Designing a nanobody against a DUF3253 domain-containing protein

How does a binder grip a surface made largely of loops, where prolines and exposed backbone lie among acidic and basic side chains? That is the problem this site on a DUF3253 domain-containing protein poses for a nanobody. All structures and binding outcomes here come from computer prediction, and none has been measured in an experiment.

Target: MSGMSQTDDLESAILRLAAERGAGRTICPSEAARAIGGDHPDGWGPLMQPIRRIAVRLMKEGRIIITRKGRPVDPDDFRGVYRLSLPSSE

Starting nanobody: QVQLQESGGGLVQAGGSLRLSCAASGSTSSIELMGWYRQAPGKEREQVAGILNNGKTFYADSVKGRFTISRDNDTVYLQMNSLKPEDTAVYYCAAYALRGGDVPRLYRYWGQGTQVTVSS

Backbone model:
């Protein structure tokens, strides 16, 4: 019965929501936070820091892109508002 | 459009080194990020390294310390040292380009791949 943790739940939410939004589009990390922690800020707010760490790992694995103002960030050194996406294929 | 051409793959003994190259052509000024992926038989394609336009690099944990990505103009390199049999895969170059005037999106383009085989 083990295997699922808060980290696994957050990772799954990030990947599911980015896929549902569609390739080339973006989601706000708070969407994943709300999906797990609920709509009240006391529930989702604390999840924003772990989501950032998960997003960094996912970008390094090539599973997601972190962007600011539409451009990929340095996953080891970025600040401010960011978005998450799956890239488009043509 | 962006076209990518890999080269430098081959057969090497464990502990050895190889250097892969990827030449980009076409609309290269729109490229924001380039990277190397690999795919072993029966496995999903996975990223091993990326490099941004500003020169910043990042790596998968499995290759950190052994692989180095670098860029010279429109050519990206992957220096692979201390190779292991589990590094055996087809290696693909990828480029991420912004396209679309008012609503730009990131598009990912692939090369054809180059085989790397590491014997024990």
């Amino acid at each position: 019965m083990s295997g699922m943790s808060q980290t696994d739940d957050l990772e799954s939410a990030i990947l599911r929501l980015a896929a549902e939004r569609g390739a080339g589009r973006t989601i706000c990390p708070s969407e994943a936070a709300r999906a797990i922690g609920g709509d009240h800020p006391d529930g989702w707010g604390p999840l924003m820091q772990p989501i950032r760490r998960i997003a960094v790992r996912l970008m390094k694995e090539g599973r997601i892109i972190i962007t600011r103002k539409g451009r990929p960030v340095d996953p080891d050194d970025f600040r401010g508002v960011y978005r998450l996406s799956l890239p488009s294929s043509e | 459009q962006v076209q990518l051409q890999e080269s430098g793959g081959g057969l090497v003994q464990a502990g050895g080194s190889l250097r892969l190259s990827c030449a980009a052509s076409g609309s290269t000024s729109s490229i924001e990020l380039m990277g190397w992926y690999r795919q072993a038989p029966g496995k999903e394609r996975e990223q091993v390294a990326g490099i941004l336009n500003n020169g910043k690099t990042f790596y998968a944990d499995s290759v950190k310390g052994r692989f180095t990505i670098s860029r010279d103009n429109d050519t990206v390199y992957l220096q692979m040292n201390s190779l292991k049999p589990e590094d055996t895969a087809v290696y693909y170059c990828a480029a991420y380009a912004l396209r679309g005037g008012d609503v730009p999106r990131l598009y990912r383009y692939w090369g054809q791949g180059t085989q790397v085989t590491v014997s024990s």

Residues are numbered sequentially along each chain, not by an antibody scheme. Each candidate mutates the baseline, the best nanobody so far, and is compared with it.

1. What does Leu52→Val do in CDR2, where leucine rests against the target's Pro72, Val73 and Asp74? Prediction: The candidate scores far below the baseline. Valine only grazes those residues, so a side chain one carbon shorter probably lacks the reach to pack on this loop.

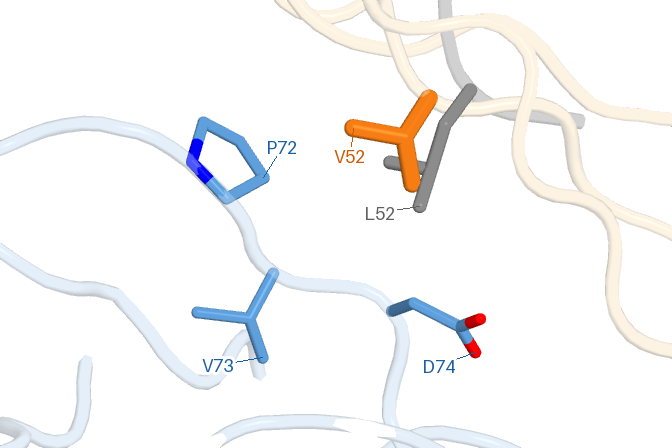
Leu52→Val beside the target's Pro72, Val73 and Asp74, with the old side chain gray, the new one orange and target residues blue. Here and below, any dashes link polar atoms that lie close in one sampled model; the text counts only contacts that most of the models share.

2. How does Leu33→Glu + Leu106→Asp fare? Both leucines, in CDR1 and CDR3 respectively, touch the target's Pro72, and Leu106 also contacts its Ile65 and pairs with its Ser88 backbone. Prediction: A large loss, with no reliable placement on the target. Burying carboxylates against nonpolar residues is a likely cost, though neither mutation can be singled out.

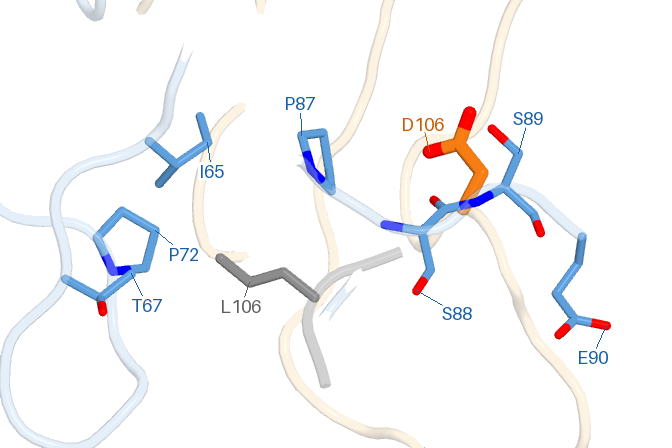
Leu106→Asp laid onto the earlier design's pose, near the target's Ile65, Pro72 and Ser88.

3. What follows from Tyr59→Trp, at a CDR2 position that just brushes the target's Lys60? Prediction: Binding is about unchanged, and the baseline stays. Tryptophan is equally distant, so the larger ring seems to find nothing to pack against.

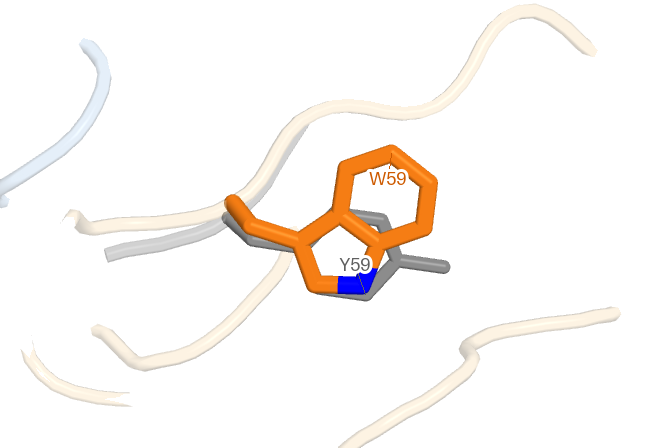
Tyr59→Trp, with no target residue close enough to draw.

4. What about Phe58→Val, replacing a CDR2 ring that lies on the target's Met59 and Pro75? Prediction: This candidate binds much worse. Valine keeps Pro75 but loses Met59, and the binder's Leu52 comes off the target's Val73. A short side chain probably leaves this patch underfilled.

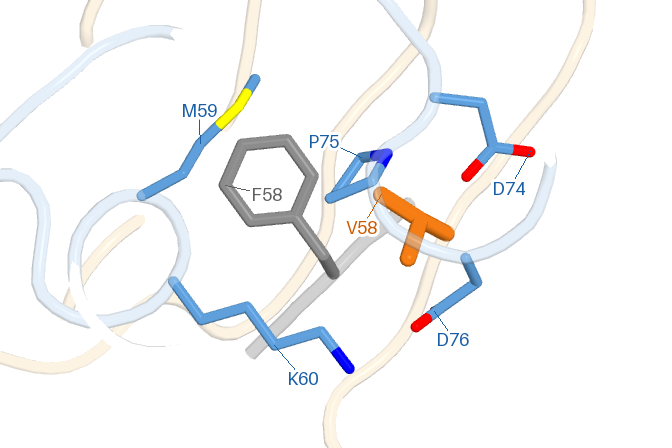
Phe58→Val near the target's Met59, Asp74 and Pro75.

5. What happens with Arg105→Ser + Arg108→Val in CDR3? Arg105 touches the target's Gly24 and Arg25, placing two positive charges together, while Arg108 lies on its Pro87 and hydrogen-bonds backbone to backbone with its Ser88. Prediction: The pair binds better and becomes the baseline. Ser105 keeps Gly24, Val108 keeps both contacts, and the binder's Lys56 gains a salt bridge to the target's Asp74. Relief of charge repulsion is plausible, but the two mutations' shares are unknown.

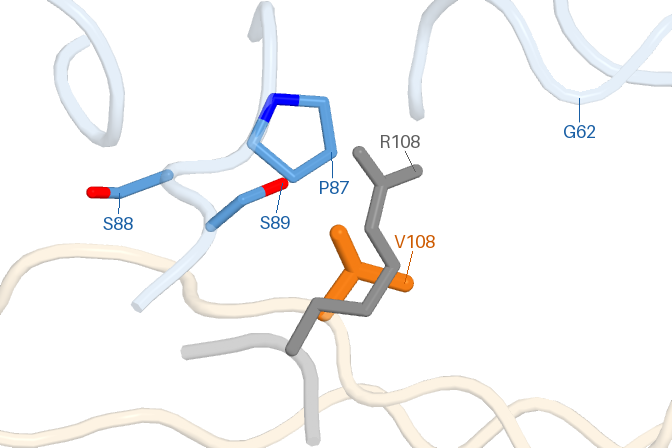
Arg108→Val beside the target's Pro87 and Ser88.

6. How does Leu106→Ile compare, where leucine now contacts the target's Ile65 and Pro87 and makes backbone hydrogen bonds with its Gly24 and Ser88? Prediction: A gain, and it is carried forward. Isoleucine retains Ile65 and both bonds, though not Pro87, and the binder's Tyr37 gains a hydrogen bond to the target's Met59 backbone. Branching next to the backbone may favor an extended shape suited to this pairing.

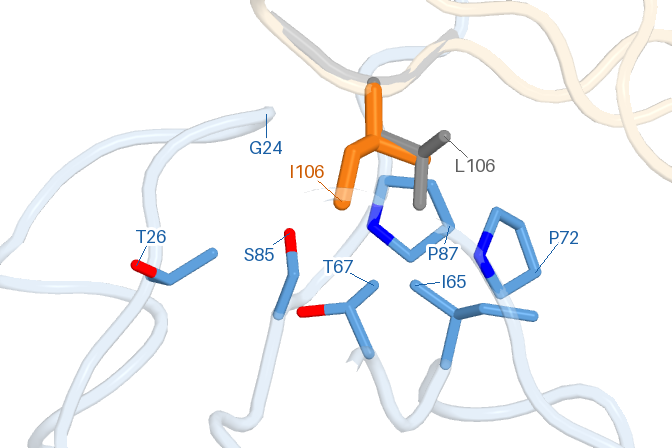
Leu106→Ile among the target's Gly24, Ile65, Thr67 and Pro87.

7. What is the effect of Tyr96→Leu, at a CDR3 ring lying against the target's Ile65 and Pro87? Prediction: It scores well below the baseline. Leucine trades Pro87 for Pro72, and the binder loses hydrogen bonds from Arg45 to the target's Gly62 and from Ile106 to its Gly24. Tyrosine's length and shape may help seat the wider interface.

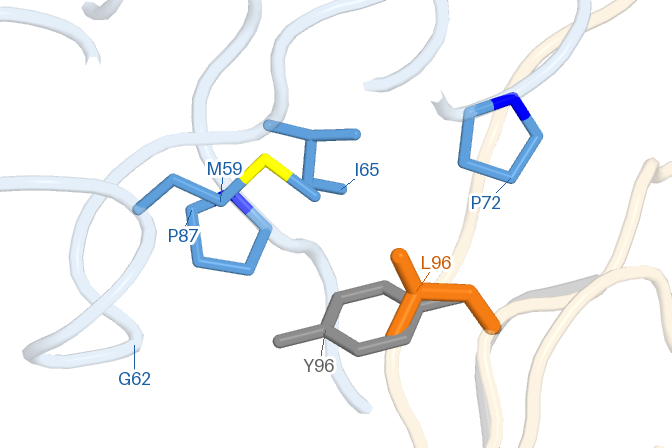
Tyr96→Leu near the target's Ile65, Pro72 and Pro87.

8. Where does Phe58→Tyr + Pro104→Gly lead? Phe58 now rests on the target's Asp74 and Pro75, and Pro104 in CDR3 skims its Gly24. Prediction: To a large loss. Tyr58 holds only Pro75, Gly104 stays peripheral, and the hydrogen bonds to the target's Gly24 and Gly62 disappear. The added hydroxyl may fit poorly, or glycine may loosen CDR3.

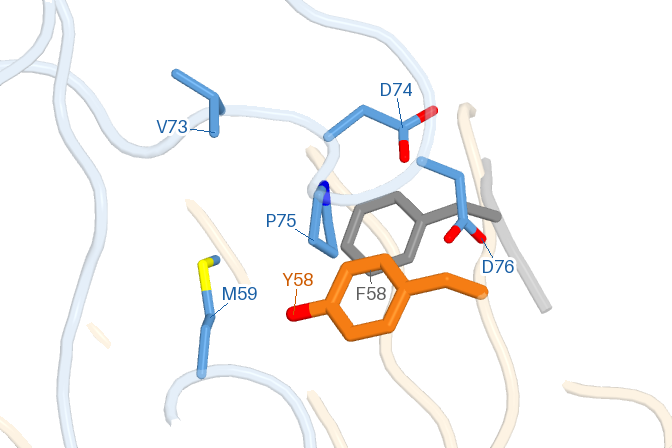
Phe58→Tyr beside the target's Asp74 and Pro75.

9. What comes of Leu98→Val, at a CDR3 residue that scarcely meets the target's Gly70 and Arg71? Prediction: The candidate scores above the baseline and replaces it. Valine makes only glancing contact with the target's Gly70 and Pro72, so the contacts do not explain the gain.

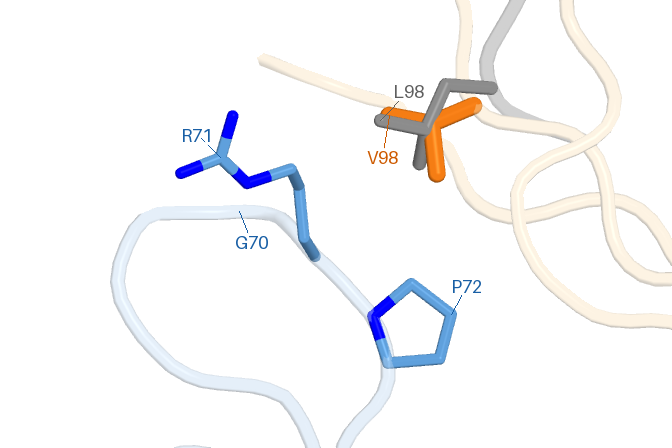
Leu98→Val near the target's Gly70, Arg71 and Pro72.

10. How does Ile106→Thr + Tyr107→Leu turn out? In this baseline Ile106 touches the target's Ile65, Thr67 and Pro87 and pairs with its Gly24 and Ser88 backbone, while Tyr107 lies along its Ser88 and Glu90. Prediction: Binding is much worse. Thr106 loses both pairings and hydrogen-bonds to the target's Gly70 instead, and Leu107 lets go of Glu90. CDR3 appears to shift, and either mutation could be responsible.

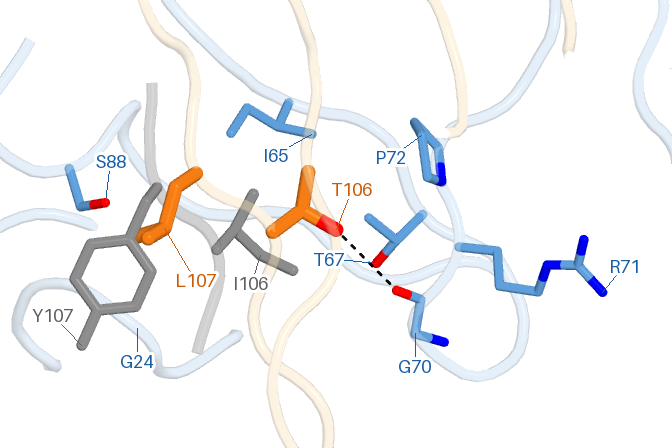
Ile106→Thr + Tyr107→Leu near the target's Ile65, Gly70, Pro72 and Ser88.

11. What does Phe58→Met do to the contact with the target's Asp74 and Pro75? Prediction: The candidate is roughly level with the baseline, which is retained. Methionine keeps Asp74 but not Pro75. Since valine fares badly here, nonpolar reach may matter more than an aromatic ring.

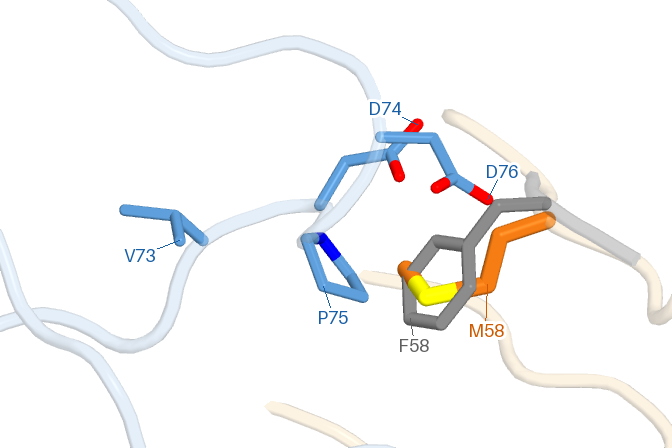
Phe58→Met beside the target's Asp74 and Pro75.

12. And Tyr59→Gly, removing a side chain at a position that now barely meets the target's Asp76? Prediction: No real change, so the baseline stands. Glycine is similarly remote, which suggests that the ring contributes little to the interface.

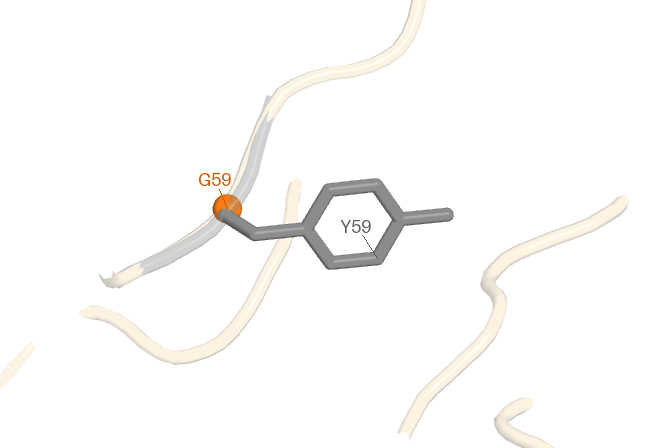
Tyr59→Gly, with no target residue near enough to show.

13. What results from Ile106→Leu + Val108→Arg, which restores two starting residues? Ile106 contacts the target's Ile65, Thr67 and Pro87 and bonds to its Gly24 and Ser88; Val108 shares Pro87 and Ser88. Prediction: A large loss. Arg108 keeps valine's contacts, but Leu106 loses Gly24 and Thr67, and the binder's Arg45 stops bonding to the target's Glu61 and Gly62. This fits the earlier gain from isoleucine, although arginine may also cost something.

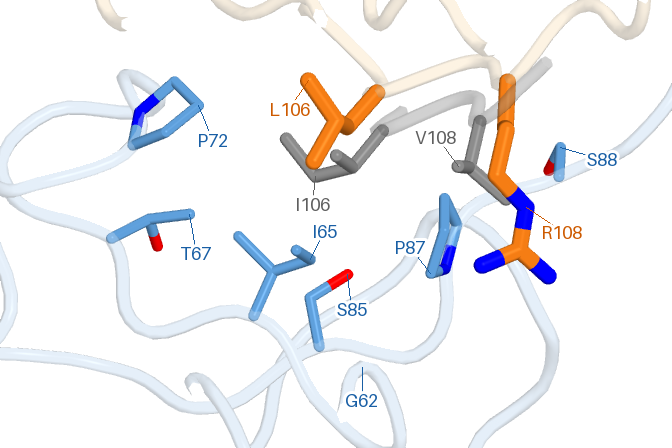
Ile106→Leu + Val108→Arg near the target's Ile65, Pro87 and Ser88.

14. How does Tyr96→Phe + Val98→Gln perform, given that Tyr96 sits on the target's Ile65 and Pro87 and Val98 grazes its Gly70 and Pro72? Prediction: It falls far below the baseline. Gln98 gains a hydrogen bond to the Gly70 backbone, but Phe96 loses Pro87, and framework bonds to the target's Met59 and Glu61 vanish. Either mutation may unsettle the fit by more than the new bond repays.

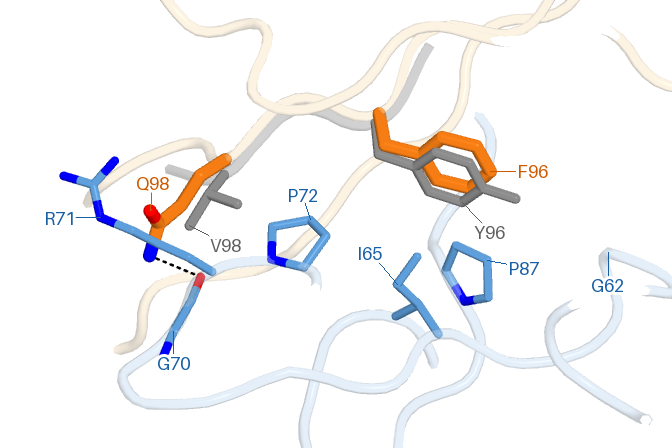
Tyr96→Phe + Val98→Gln near the target's Ile65, Gly70 and Pro87.

15. What about Ile106→Leu + Tyr107→Arg, where isoleucine lies on the target's Ile65, Thr67 and Pro87, and tyrosine on its Ser88 and Glu90? Prediction: The pair binds far worse. Leu106 keeps its backbone bonds but trades Thr67 for Pro72. Arg107 hydrogen-bonds to the Glu90 backbone, forms no salt bridge and leaves Ser88. Giving up isoleucine and giving up the ring may both contribute.

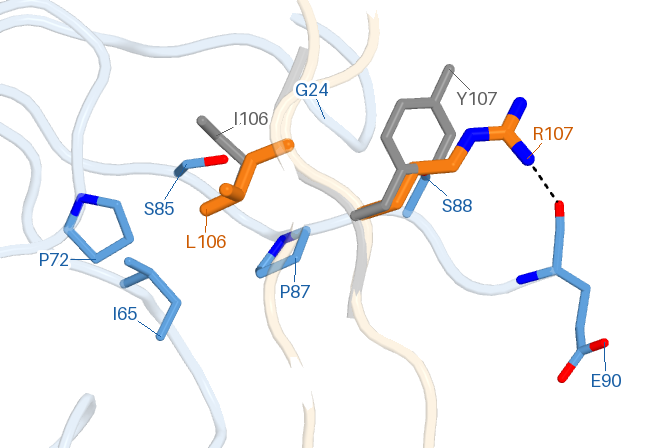
Ile106→Leu + Tyr107→Arg near the target's Ile65, Ser88 and Glu90.

16. What does Tyr107→Lys do alone, at the ring that touches the target's Ser88 and Glu90? Prediction: It brings a large loss. Lysine touches Glu90 without a salt bridge and gives up Ser88, while the binder's Arg45 loses its bond to the target's Gly62. Tyrosine's broad face probably covers this stretch better than a flexible chain does.

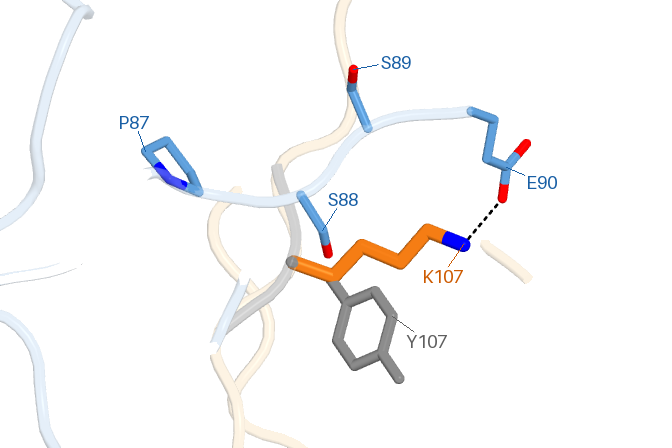
Tyr107→Lys beside the target's Ser88 and Glu90.

17. How does Tyr59→Arg fare, at the position that brushes the target's Asp76? Prediction: It scores about the same as the baseline and is not adopted. Arginine forms no salt bridge with Asp76, apparently lying too far outside the interface for its charge to count.

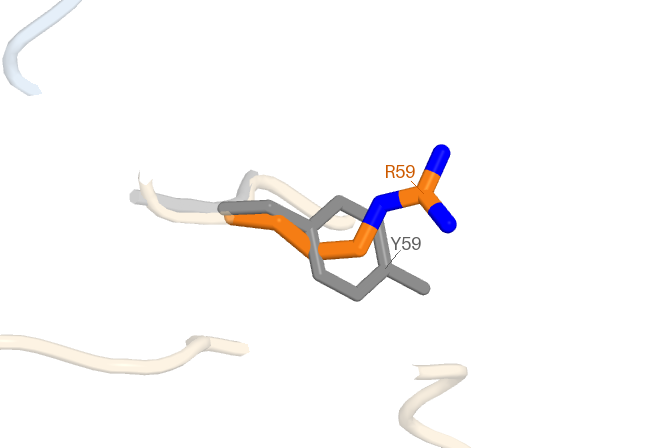
Tyr59→Arg, with no target residue within drawing distance.

18. What follows from Phe58→Glu + Tyr107→His, replacing one ring on the target's Asp74 and Pro75 and another on its Ser88 and Glu90? Prediction: Binding is far worse, and no dependable bound structure emerges. Glutamate could be repelled by Asp74, and histidine offers less surface than tyrosine, but their effects cannot be separated.

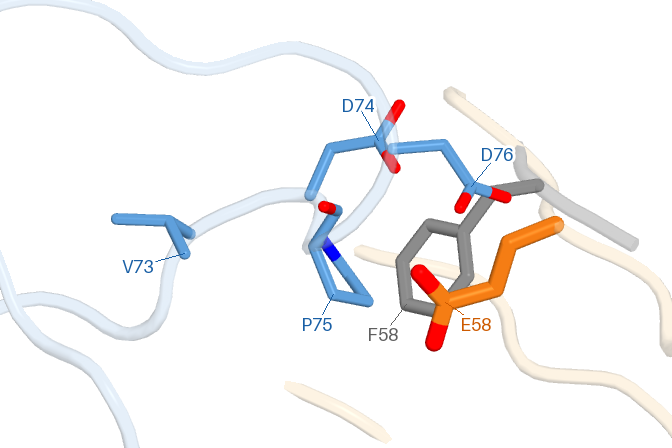
Phe58→Glu near the target's Asp74, Pro75 and Asp76.

19. What is the effect of Val108→Leu, where valine rests on the target's Pro87 and pairs with its Ser88 backbone? Prediction: The candidate scores far below the baseline. Leucine keeps both contacts, though the binder's Arg45 loses its bond to the target's Gly62. The local contacts offer no explanation; valine's compact, branched shape may simply sit better here.

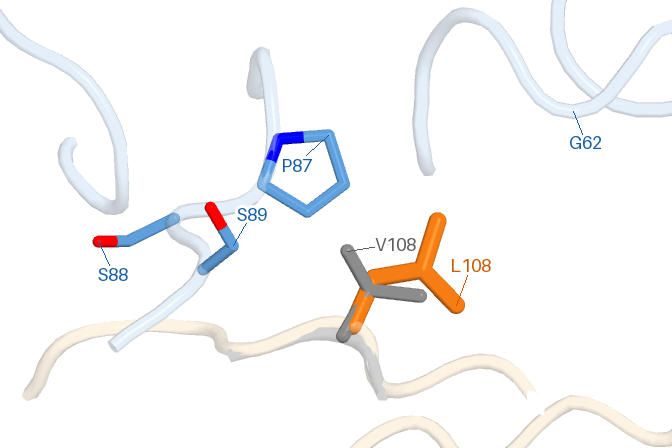
Val108→Leu near the target's Gly62, Pro87 and Ser88.

The best design is candidate 9, which carries Leu98→Val + Arg105→Ser + Leu106→Ile + Val108 in place of Arg108. It is predicted to bind far better than the starting nanobody, and its interface is modelled with confidence.

Best design: QVQLQESGGGLVQAGGSLRLSCAASGSTSSIELMGWYRQAPGKEREQVAGILNNGKTFYADSVKGRFTISRDNDTVYLQMNSLKPEDTAVYYCAAYAVRGGDVPSIYVYWGQGTQVTVSS

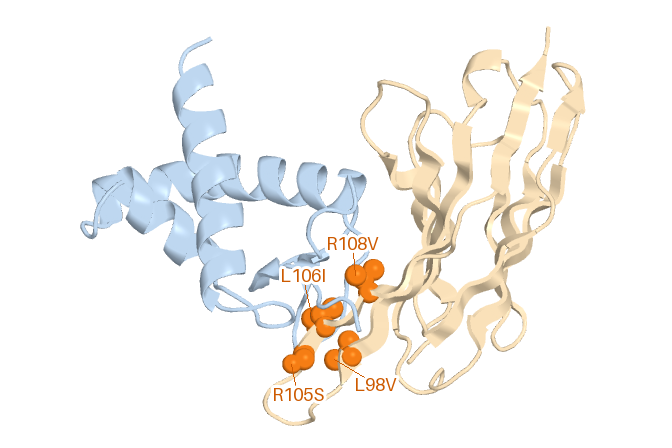
The whole complex, with the target pale blue, the binder pale orange and the side chains that differ from the start as orange spheres.

So what does this target want from a binder? The predictions favor a CDR3 that pairs its backbone with the target's Gly24 and Ser88, using isoleucine at 106 to pack on Ile65, Thr67 and Pro87, and valine at 108 to rest on Pro87. They favor tyrosine at 96, against the target's Ile65 and Pro87, and at 107, along its Ser88 and Glu90. Valine is preferred to leucine at 98, and serine at 105 avoids a positive charge beside the target's Arg25, though that mutation is tested only in a pair.

In CDR2, the predictions favor nonpolar side chains with enough reach for the target's loop from Pro72 to Pro75: leucine at 52, and phenylalanine or methionine at 58. Position 59 tolerates large, small and charged residues. The binder's Lys56 forms salt bridges with the target's Asp74 and Asp77, while framework residues Tyr37, Arg45 and Gln47 bond to the target backbone from Met59 to Gly62. These four are never mutated, but Arg45 loses a bond in many of the poorer candidates.

The predictions argue against shortening 52 or 58 to valine, replacing either CDR3 tyrosine with a nonaromatic residue, or enlarging 108 to leucine. They also disfavor, on the evidence of paired mutations only, acidic side chains at the nonpolar contacts made by 33, 58 and 106.